# A nanobody against NrdH-redoxin

The surface this nanobody covers is a helix with an exposed nonpolar patch, bordered by charged loop and strand residues. It belongs to NrdH-redoxin from the TACK group.

Target sequence: MERIKRKLRVYTTPKCIRCRQLKRWLKIKGFEFEELDLSNTEVQADLVMKDVYSTSSPILEVGKRFIMANEIFEGERLNEKVLQEALEASSR

Starting nanobody: QVQLQESGGGLVQAGGSLRLSCAAAGRTSNIINMGWFRQAPGKEREFVGTMRLRRGSTYYADSVKGRFIISRDNAKNTVYLQMNSLKPEDTAVYYCAALVDDEDGEYYDTYWGQGTQVTVSS

Backbone model:
């Protein structure tokens, strides 16, 4: 039985250590995601249409919700509680 | 699916005004936001302004704030961009965009028009 439970998008920039940390964590947890380049003006335009005006990477899109870099990270570490709560809420 | 068609572009002298239209067709009931972007030759695409269709609230780029006004015709699913006090630096291809809630409501997609040329002569 095949089901697509949710759509995840990760917005990154080149040479972004935080972006690599988030992507690694998602892969280890078994999540599939689409990666989008924040330096691309078409990607920026799409985010503006969704009322997202920040360009600080990474940004995690879970369904209709956006988790910003300052929420994804607490200092230099991933905020795993925030991430798990957001990912669990999108899987209902 | 949504199709967007811009119109109203043309040549105008600096200080003049021009009104662009964006007509939406297809499954238009799922459109929740519409917006305007522009791209000048040799430059990257630039945000101009957006409107949330339900509430009518608008948001503009600083470079056009106070000069450009987004409005709509609810009966026809058409959004307008009134451009006043035009400057040569406003010369660009103007694109309409629509944010669409997908069929199941799980995420949003953005659709783009073909663009309409605006040229502001000094």
């Amino acid at each position: 039985m095949e089901r697509i439970k949710r759509k995840l998008r990760v917005y990154t920039t080149p040479k972004c250590i935080r972006c690599r940390q988030l992507k690694r964590w998602l892969k280890i947890k078994g999540f599939e995601f689409e990666e989008l380049d924040l330096s691309n003006t078409e990607v920026q335009a799409d985010l503006v249409m969704k009322d997202v005006y920040s360009t600080s990477s990474p940004i995690l899109e879970v369904g209709k919700r956006f988790i910003m870099a300052n929420e994804i990270f607490e200092g230099e570490r991933l905020n795993e509680k925030v991430l798990q709560e957001a990912l669990e809420a999108s899987s209902r | 699916q949504v199709q967007l068609q811009e119109s109203g572009g043309g040549l105008v002298q600096a200080g003049g005004s021009l009104r662009l239209s964006c007509a939406a067709a297809g499954r238009t009931s799922n459109i929740i936001n519409m917006g305007w972007f522009r791209q000048a030759p040799g430059k990257e695409r630039e945000f101009v302004g957006t409107m949330r269709l339900r509430r009518g609230s608008t948001y503009y780029a600083d470079s056009v704030k106070g000069r450009f006004i987004i409005s709509r015709d609810n009966a026809k699913n058409t959004v307008y961009l009134q451009m006043n006090s035009l400057k040569p630096e406003d010369t660009a291809v103007y694109y309409c965009a629509a944010l669409v809630d997908d069929e199941d409501g799980e995420y949003y997609d953005t659709y783009w028009g073909q663009g309409t040329q605006v040229t502001v002569s000094s």

Numbering runs sequentially along each chain, with no antibody scheme. Every structure here is predicted, and every statement about binding is computed from those structures, not measured.

At the start, the binder's framework lies against the target's Ala45, Val48 and Met49, while its CDR loops reach Met49, Asp51 and Lys64. Each candidate is compared with the parent, the best design so far. Mutated residues always belong to the binder.

## The loops facing Asp51 and Lys64

What happens when Asn33→Trp, Arg52→Asn, Tyr107→Asp and Thr110→Val arrive together? Predicted affinity falls sharply. The original residues bond to the target's Met49 backbone, Asp51 and Asp46, and lean on its Lys7. The candidate has no reliable placement, so no one mutation can be blamed.

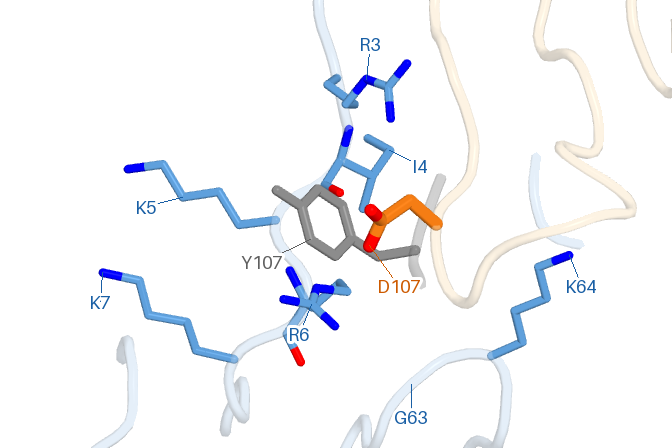
Tyr107→Asp near the target's Arg6, Lys7 and Lys64, with the old side chain gray, the new one orange and target residues blue. These views use one predicted model apiece and draw its polar contacts as dashes; the text goes by what most predictions agree on, which may be fewer bonds.

How about Arg52→His, Gly105→Tyr, Glu106→Tyr and Tyr108→Gln? Predicted affinity holds roughly steady. The salt bridge to the target's Asp51 disappears and contact with its Lys64 fades. New hydrogen bonds, from binder Asn33 to target Asp51 and from binder Thr50 to target Tyr53, may compensate.

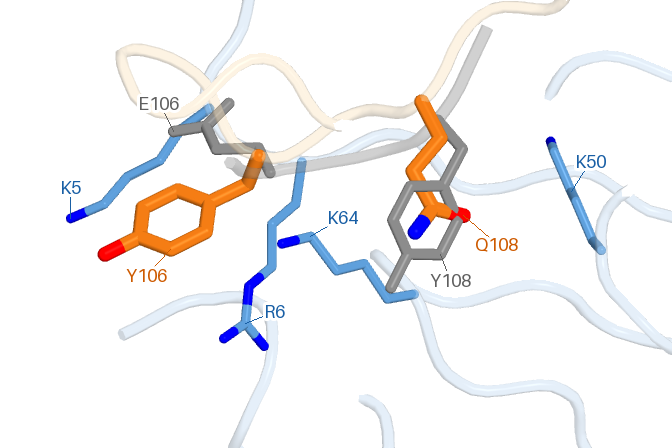
Glu106→Tyr and Tyr108→Gln with the target's Arg6, Lys50 and Lys64.

What does Leu99→Tyr do alone? It brings a steep fall in predicted affinity. Leucine nestles against the target's Met49 and Lys50, whereas tyrosine yields no dependable complex. The larger, rigid ring probably does not fit.

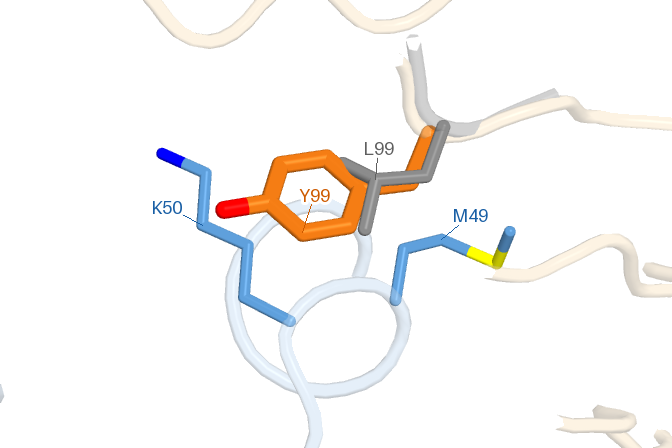
Leu99→Tyr beside the target's Met49 and Lys50.

And Ser57→Arg, Glu103→Gly, Gly105→Ser and Glu106→Asp? Predicted affinity hardly moves. Positions 57 and 103 contribute little contact either way, and Ser105 keeps glycine's backbone bond to the target's Lys64. Asp106 adds a salt bridge to the target's Arg6, without net benefit. The starting design remains the parent.

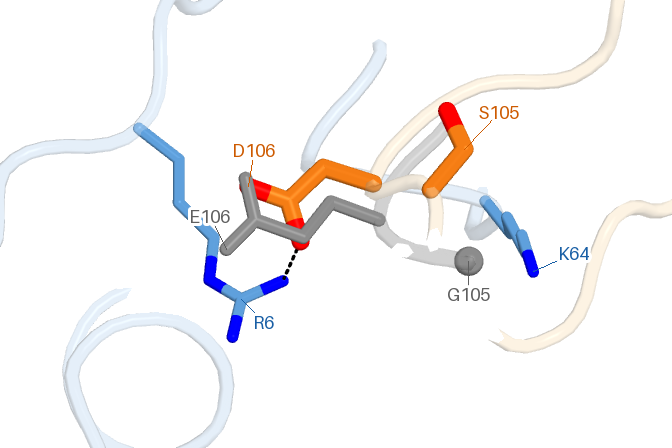
Glu106→Asp and Gly105→Ser with the target's Arg6 and Lys64.

## CDR1 at the helix end, CDR3 along the basic edge

What follows from Asn33→Lys? Predicted affinity rises greatly, and this candidate becomes the parent. Like asparagine, lysine hydrogen-bonds to the target's Met49 backbone, but it also lays its long chain against Met49 and forms a salt bridge with Asp51. Reach and positive charge together likely explain the gain. Elsewhere, binder Arg45 settles against the helix, while binder Tyr59 and Leu99 lose contact with the target's Tyr53 and Lys50, respectively.

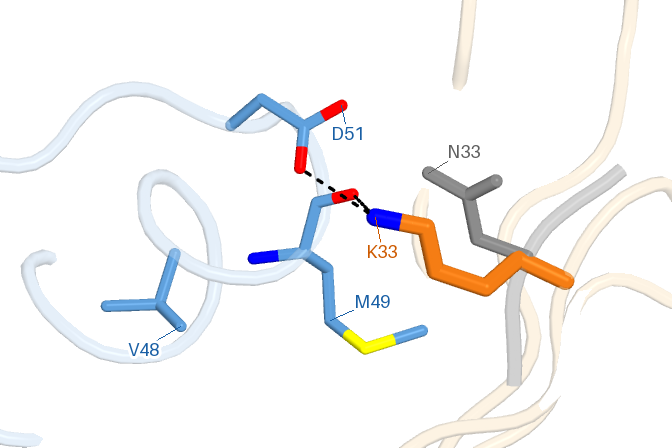
Asn33→Lys with the target's Val48, Met49 and Asp51.

Where do Ala98→Tyr, Leu99→Ile, Tyr107→Glu and Asp109→Tyr lead? To a large fall in predicted affinity. In the parent, these positions touch the target's Met49 and Gly63 and pair with its Arg9. Crowding near Met49 or loss of that salt bridge could be responsible, but the modelled complex is too uncertain to say.

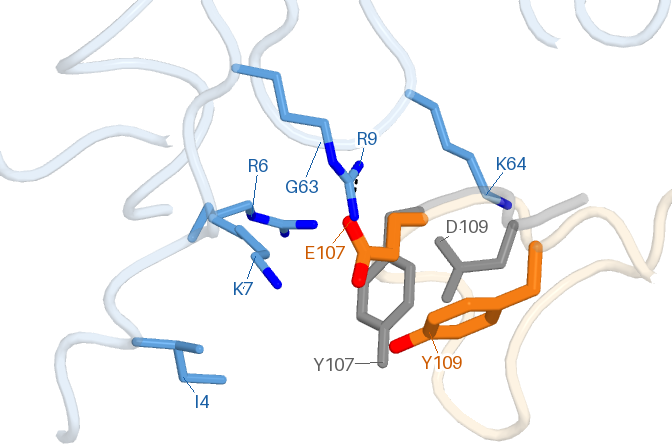
Tyr107→Glu and Asp109→Tyr near the target's Lys7, Arg9 and Gly63.

Does Glu106→Thr matter? Predicted affinity stays about level. Glutamate only grazes the target, while threonine makes a backbone-to-backbone hydrogen bond with its Lys64. Binder Tyr108 meanwhile loses a bond to the target's Arg9, perhaps cancelling the benefit.

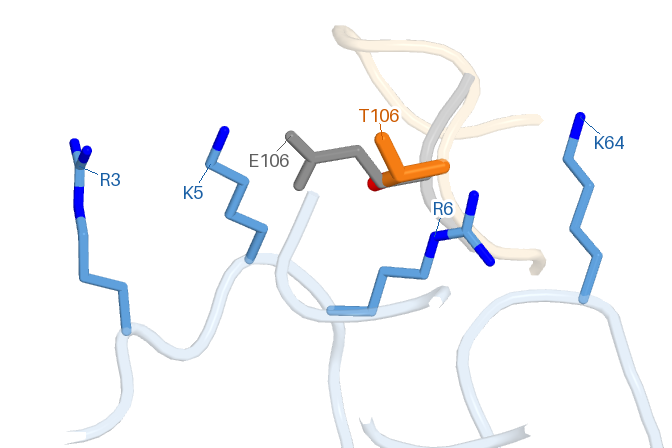
Glu106→Thr near the target's Lys5, Arg6 and Lys64.

What about Gly35→Leu, Asp104→Ser, Glu106→Ile and Tyr107→Arg? Predicted affinity falls. Leu35 and Ile106 gain contact with the target's Met49 and Lys7, and position 104 stays clear. However, binder Leu99 loses Met49, and Arg107, despite bonding to the target's Arg6 backbone, brings positive charge close to Arg6 and Arg9. Crowding and repulsion are both plausible.

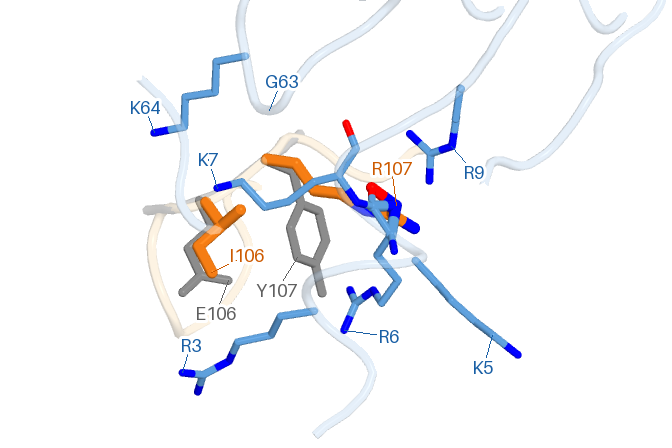
Tyr107→Arg and Glu106→Ile among the target's Arg6, Lys7 and Arg9.

How does the binder respond to Lys33→Gly, Gly105→Asp, Glu106→Asp and Thr110→Ile? Predicted affinity falls a long way, and no trustworthy pose emerges. Glycine cannot supply Lys33's bridge to the target's Asp51, making it a suspect. Yet positions 105 and 110 also contact the target in the parent, at Lys64 and Met49, so the cause stays open.

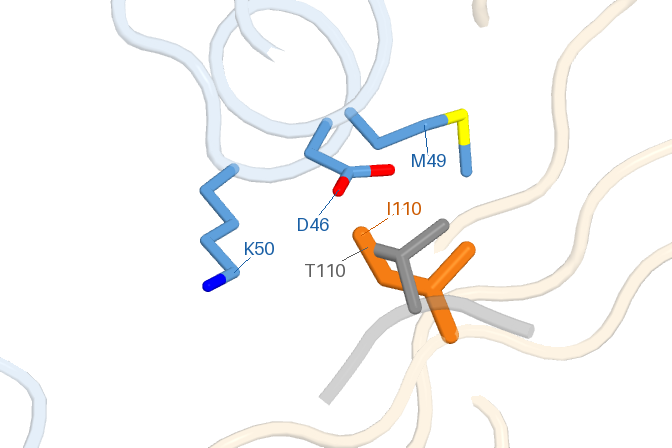
Thr110→Ile beside the target's Asp46, Met49 and Lys50.

What does Tyr107→Asp do by itself? Predicted affinity falls, even though an acid seems suited to this basic edge. Tyrosine rests on the target's Gly63; aspartate instead touches Arg6 and Lys7 and bonds to the Lys7 backbone, forming no salt bridge. Binder Tyr108 also loses its bond to the target's Arg9. The ring may help seat the loop.

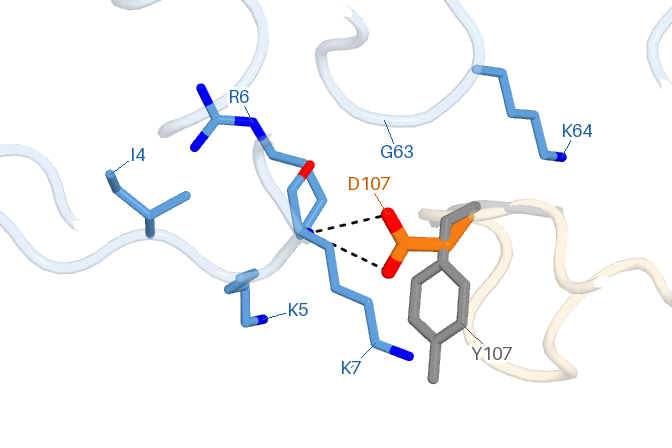
Tyr107→Asp near the target's Arg6, Lys7 and Gly63.

What is the effect of Lys33→Met? The fall in predicted affinity is large. Methionine, similar in length but uncharged, still lies against the target's Met49, yet loses both the backbone hydrogen bond and the Asp51 salt bridge. Nonpolar contact alone appears insufficient here.

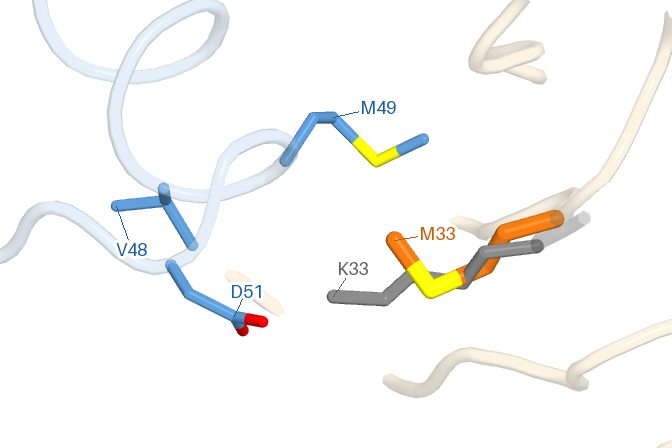
Lys33→Met with the target's Val48, Met49 and Asp51.

And Glu106→Ser? Predicted affinity is essentially unchanged. Both residues merely brush the target around Gly63 and Lys64, suggesting that this side chain matters little.

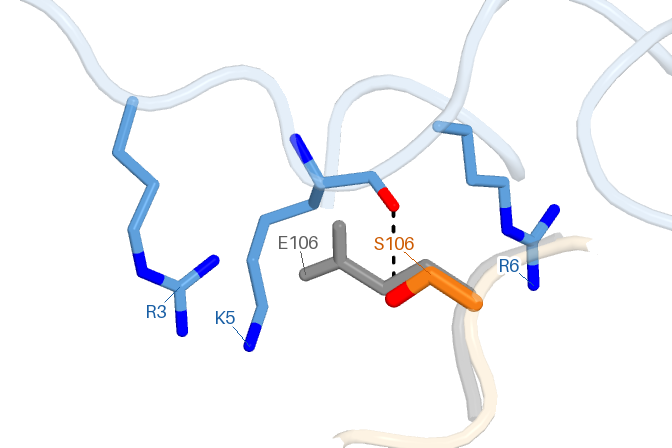
Glu106→Ser near the target's Arg3, Lys5 and Arg6.

## Around Met49 and Lys64

What comes of Ala97→Pro, Ala98→Tyr, Leu99→Glu and Tyr107→Thr? Predicted affinity falls heavily, with no credible pose. Positions 97 to 99 adjoin the target's Met49, and Tyr107 covers its Gly63. Proline's rigidity, tyrosine's bulk or glutamate's charge could each disturb the nonpolar patch, and the loss of the ring at 107 may add to it.

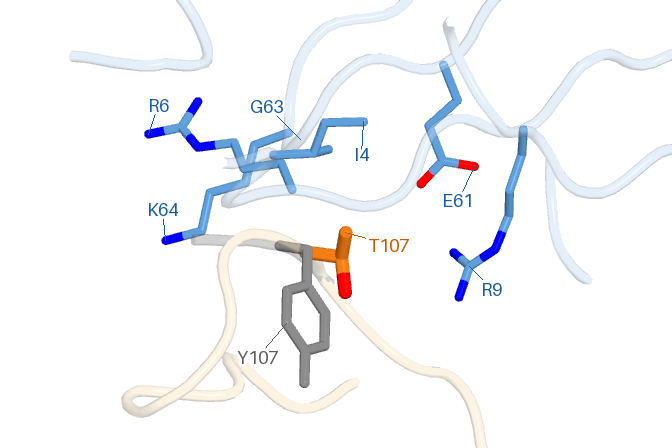
Tyr107→Thr near the target's Arg9, Glu61 and Gly63.

What results from Arg52→Gly, Asp101→Glu, Asp102→Ser and Glu106→Thr? Predicted affinity rises, and all four carry forward into a new parent. Glu101 keeps aspartate's salt bridge to the target's Lys64 and, being longer, also lies against it. Thr106 bonds to the Lys64 backbone, binder Leu99 regains the target's Lys50, and position 102 stays out of contact.

Gly52 gives up a bridge to the target's Asp51, which binder Lys33 may make dispensable. Threonine at 106 was neutral alone, and no single mutation can take the credit.

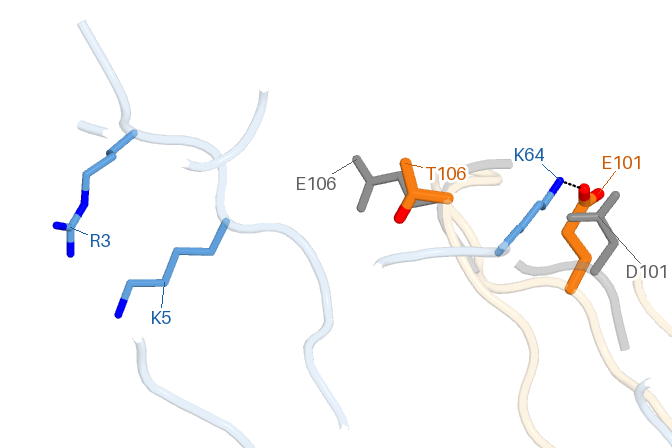
Glu106→Thr and Asp101→Glu with the target's Lys5 and Lys64.

What happens with Gly35→Asp? Predicted affinity falls steeply. Glycine scarcely reaches the target's Met49, whereas aspartate presses on it and binder Leu99 loses its own contact there. As with leucine earlier, a side chain at 35 seems to compete for space, and burying a charge probably adds to the cost.

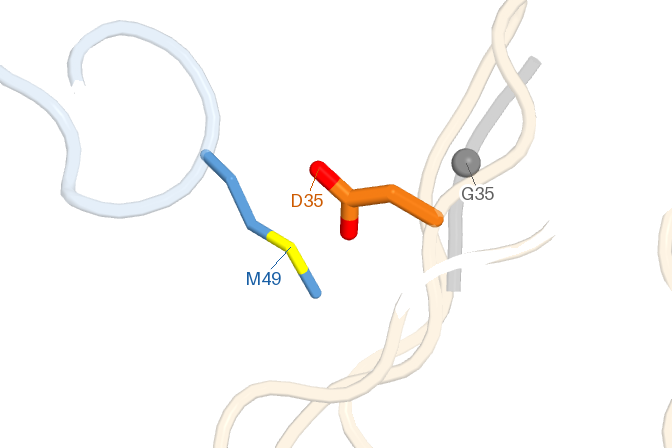
Gly35→Asp beside the target's Met49.

How do Gly35→Arg, Thr106→Glu, Tyr108→Arg and Thr110→His fare? Predicted affinity falls by a wide margin, and the binder adopts a different pose. Arg35 now reaches the target's Val48, Met49, Asp51 and Tyr53, and His110 still touches Met49. But positions 106 and 108 let go of the target, giving up Lys64, Arg9 and Lys50. Rich contact at one residue apparently cannot make up for the rest.

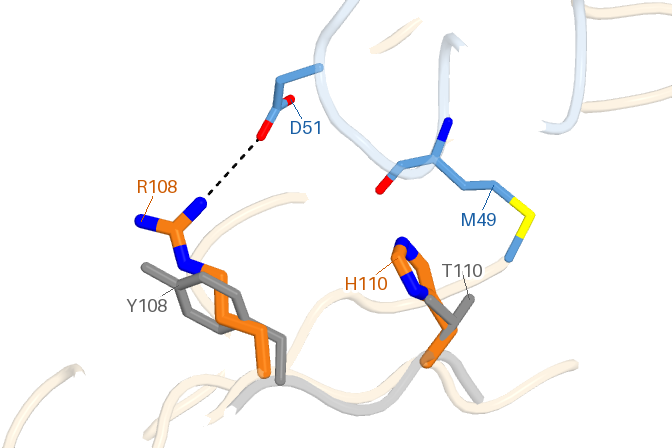
Tyr108→Arg and Thr110→His with the target's Met49 and Asp51, the old binder laid onto the new pose.

What does Glu101→Pro change? Predicted affinity undergoes a large fall. Glutamate's salt bridge and packing with the target's Lys64 both vanish, and proline makes no lasting contact. The lost charge is a likely cause, though proline may also distort the loop.

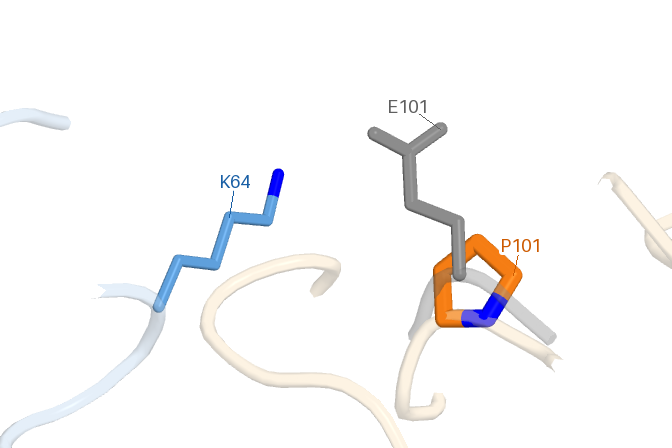
Glu101→Pro beside the target's Lys64.

## The interface as a whole

The best design carries Asn33→Lys, Arg52→Gly, Asp101→Glu, Asp102→Ser and Glu106→Thr. Its predicted affinity is far above that of the start, and its interface is modelled with moderate confidence.

Final nanobody: QVQLQESGGGLVQAGGSLRLSCAAAGRTSNIIKMGWFRQAPGKEREFVGTMGLRRGSTYYADSVKGRFIISRDNAKNTVYLQMNSLKPEDTAVYYCAALVESEDGTYYDTYWGQGTQVTVSS

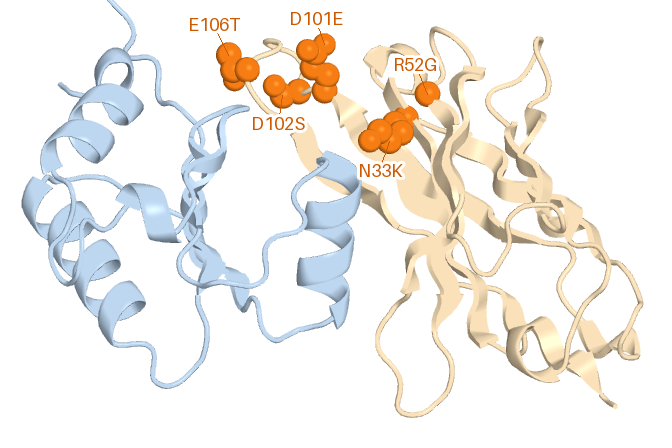
The whole final complex, with the target pale blue, the binder pale orange and side chains that differ from the start as orange spheres.

What does this target want? The predictions favor a close, mostly nonpolar fit over its Ala45, Val48 and Met49, supplied by binder Phe37, Phe47, Ala97, Leu99, Thr110 and Trp112, with glycine leaving room at 35. Beside that patch, they favor lysine at binder position 33 to reach the target's Asp51, and an acid at 101 to meet its Lys64. Along the basic edge, they favor keeping binder Tyr107, with Tyr108 and Asp109 also making contact, while position 106 tolerates several side chains.

The predictions argue against added bulk or buried charge near the target's Met49, against removing either flanking salt bridge, and against trading the ring at binder position 107 for a charged side chain.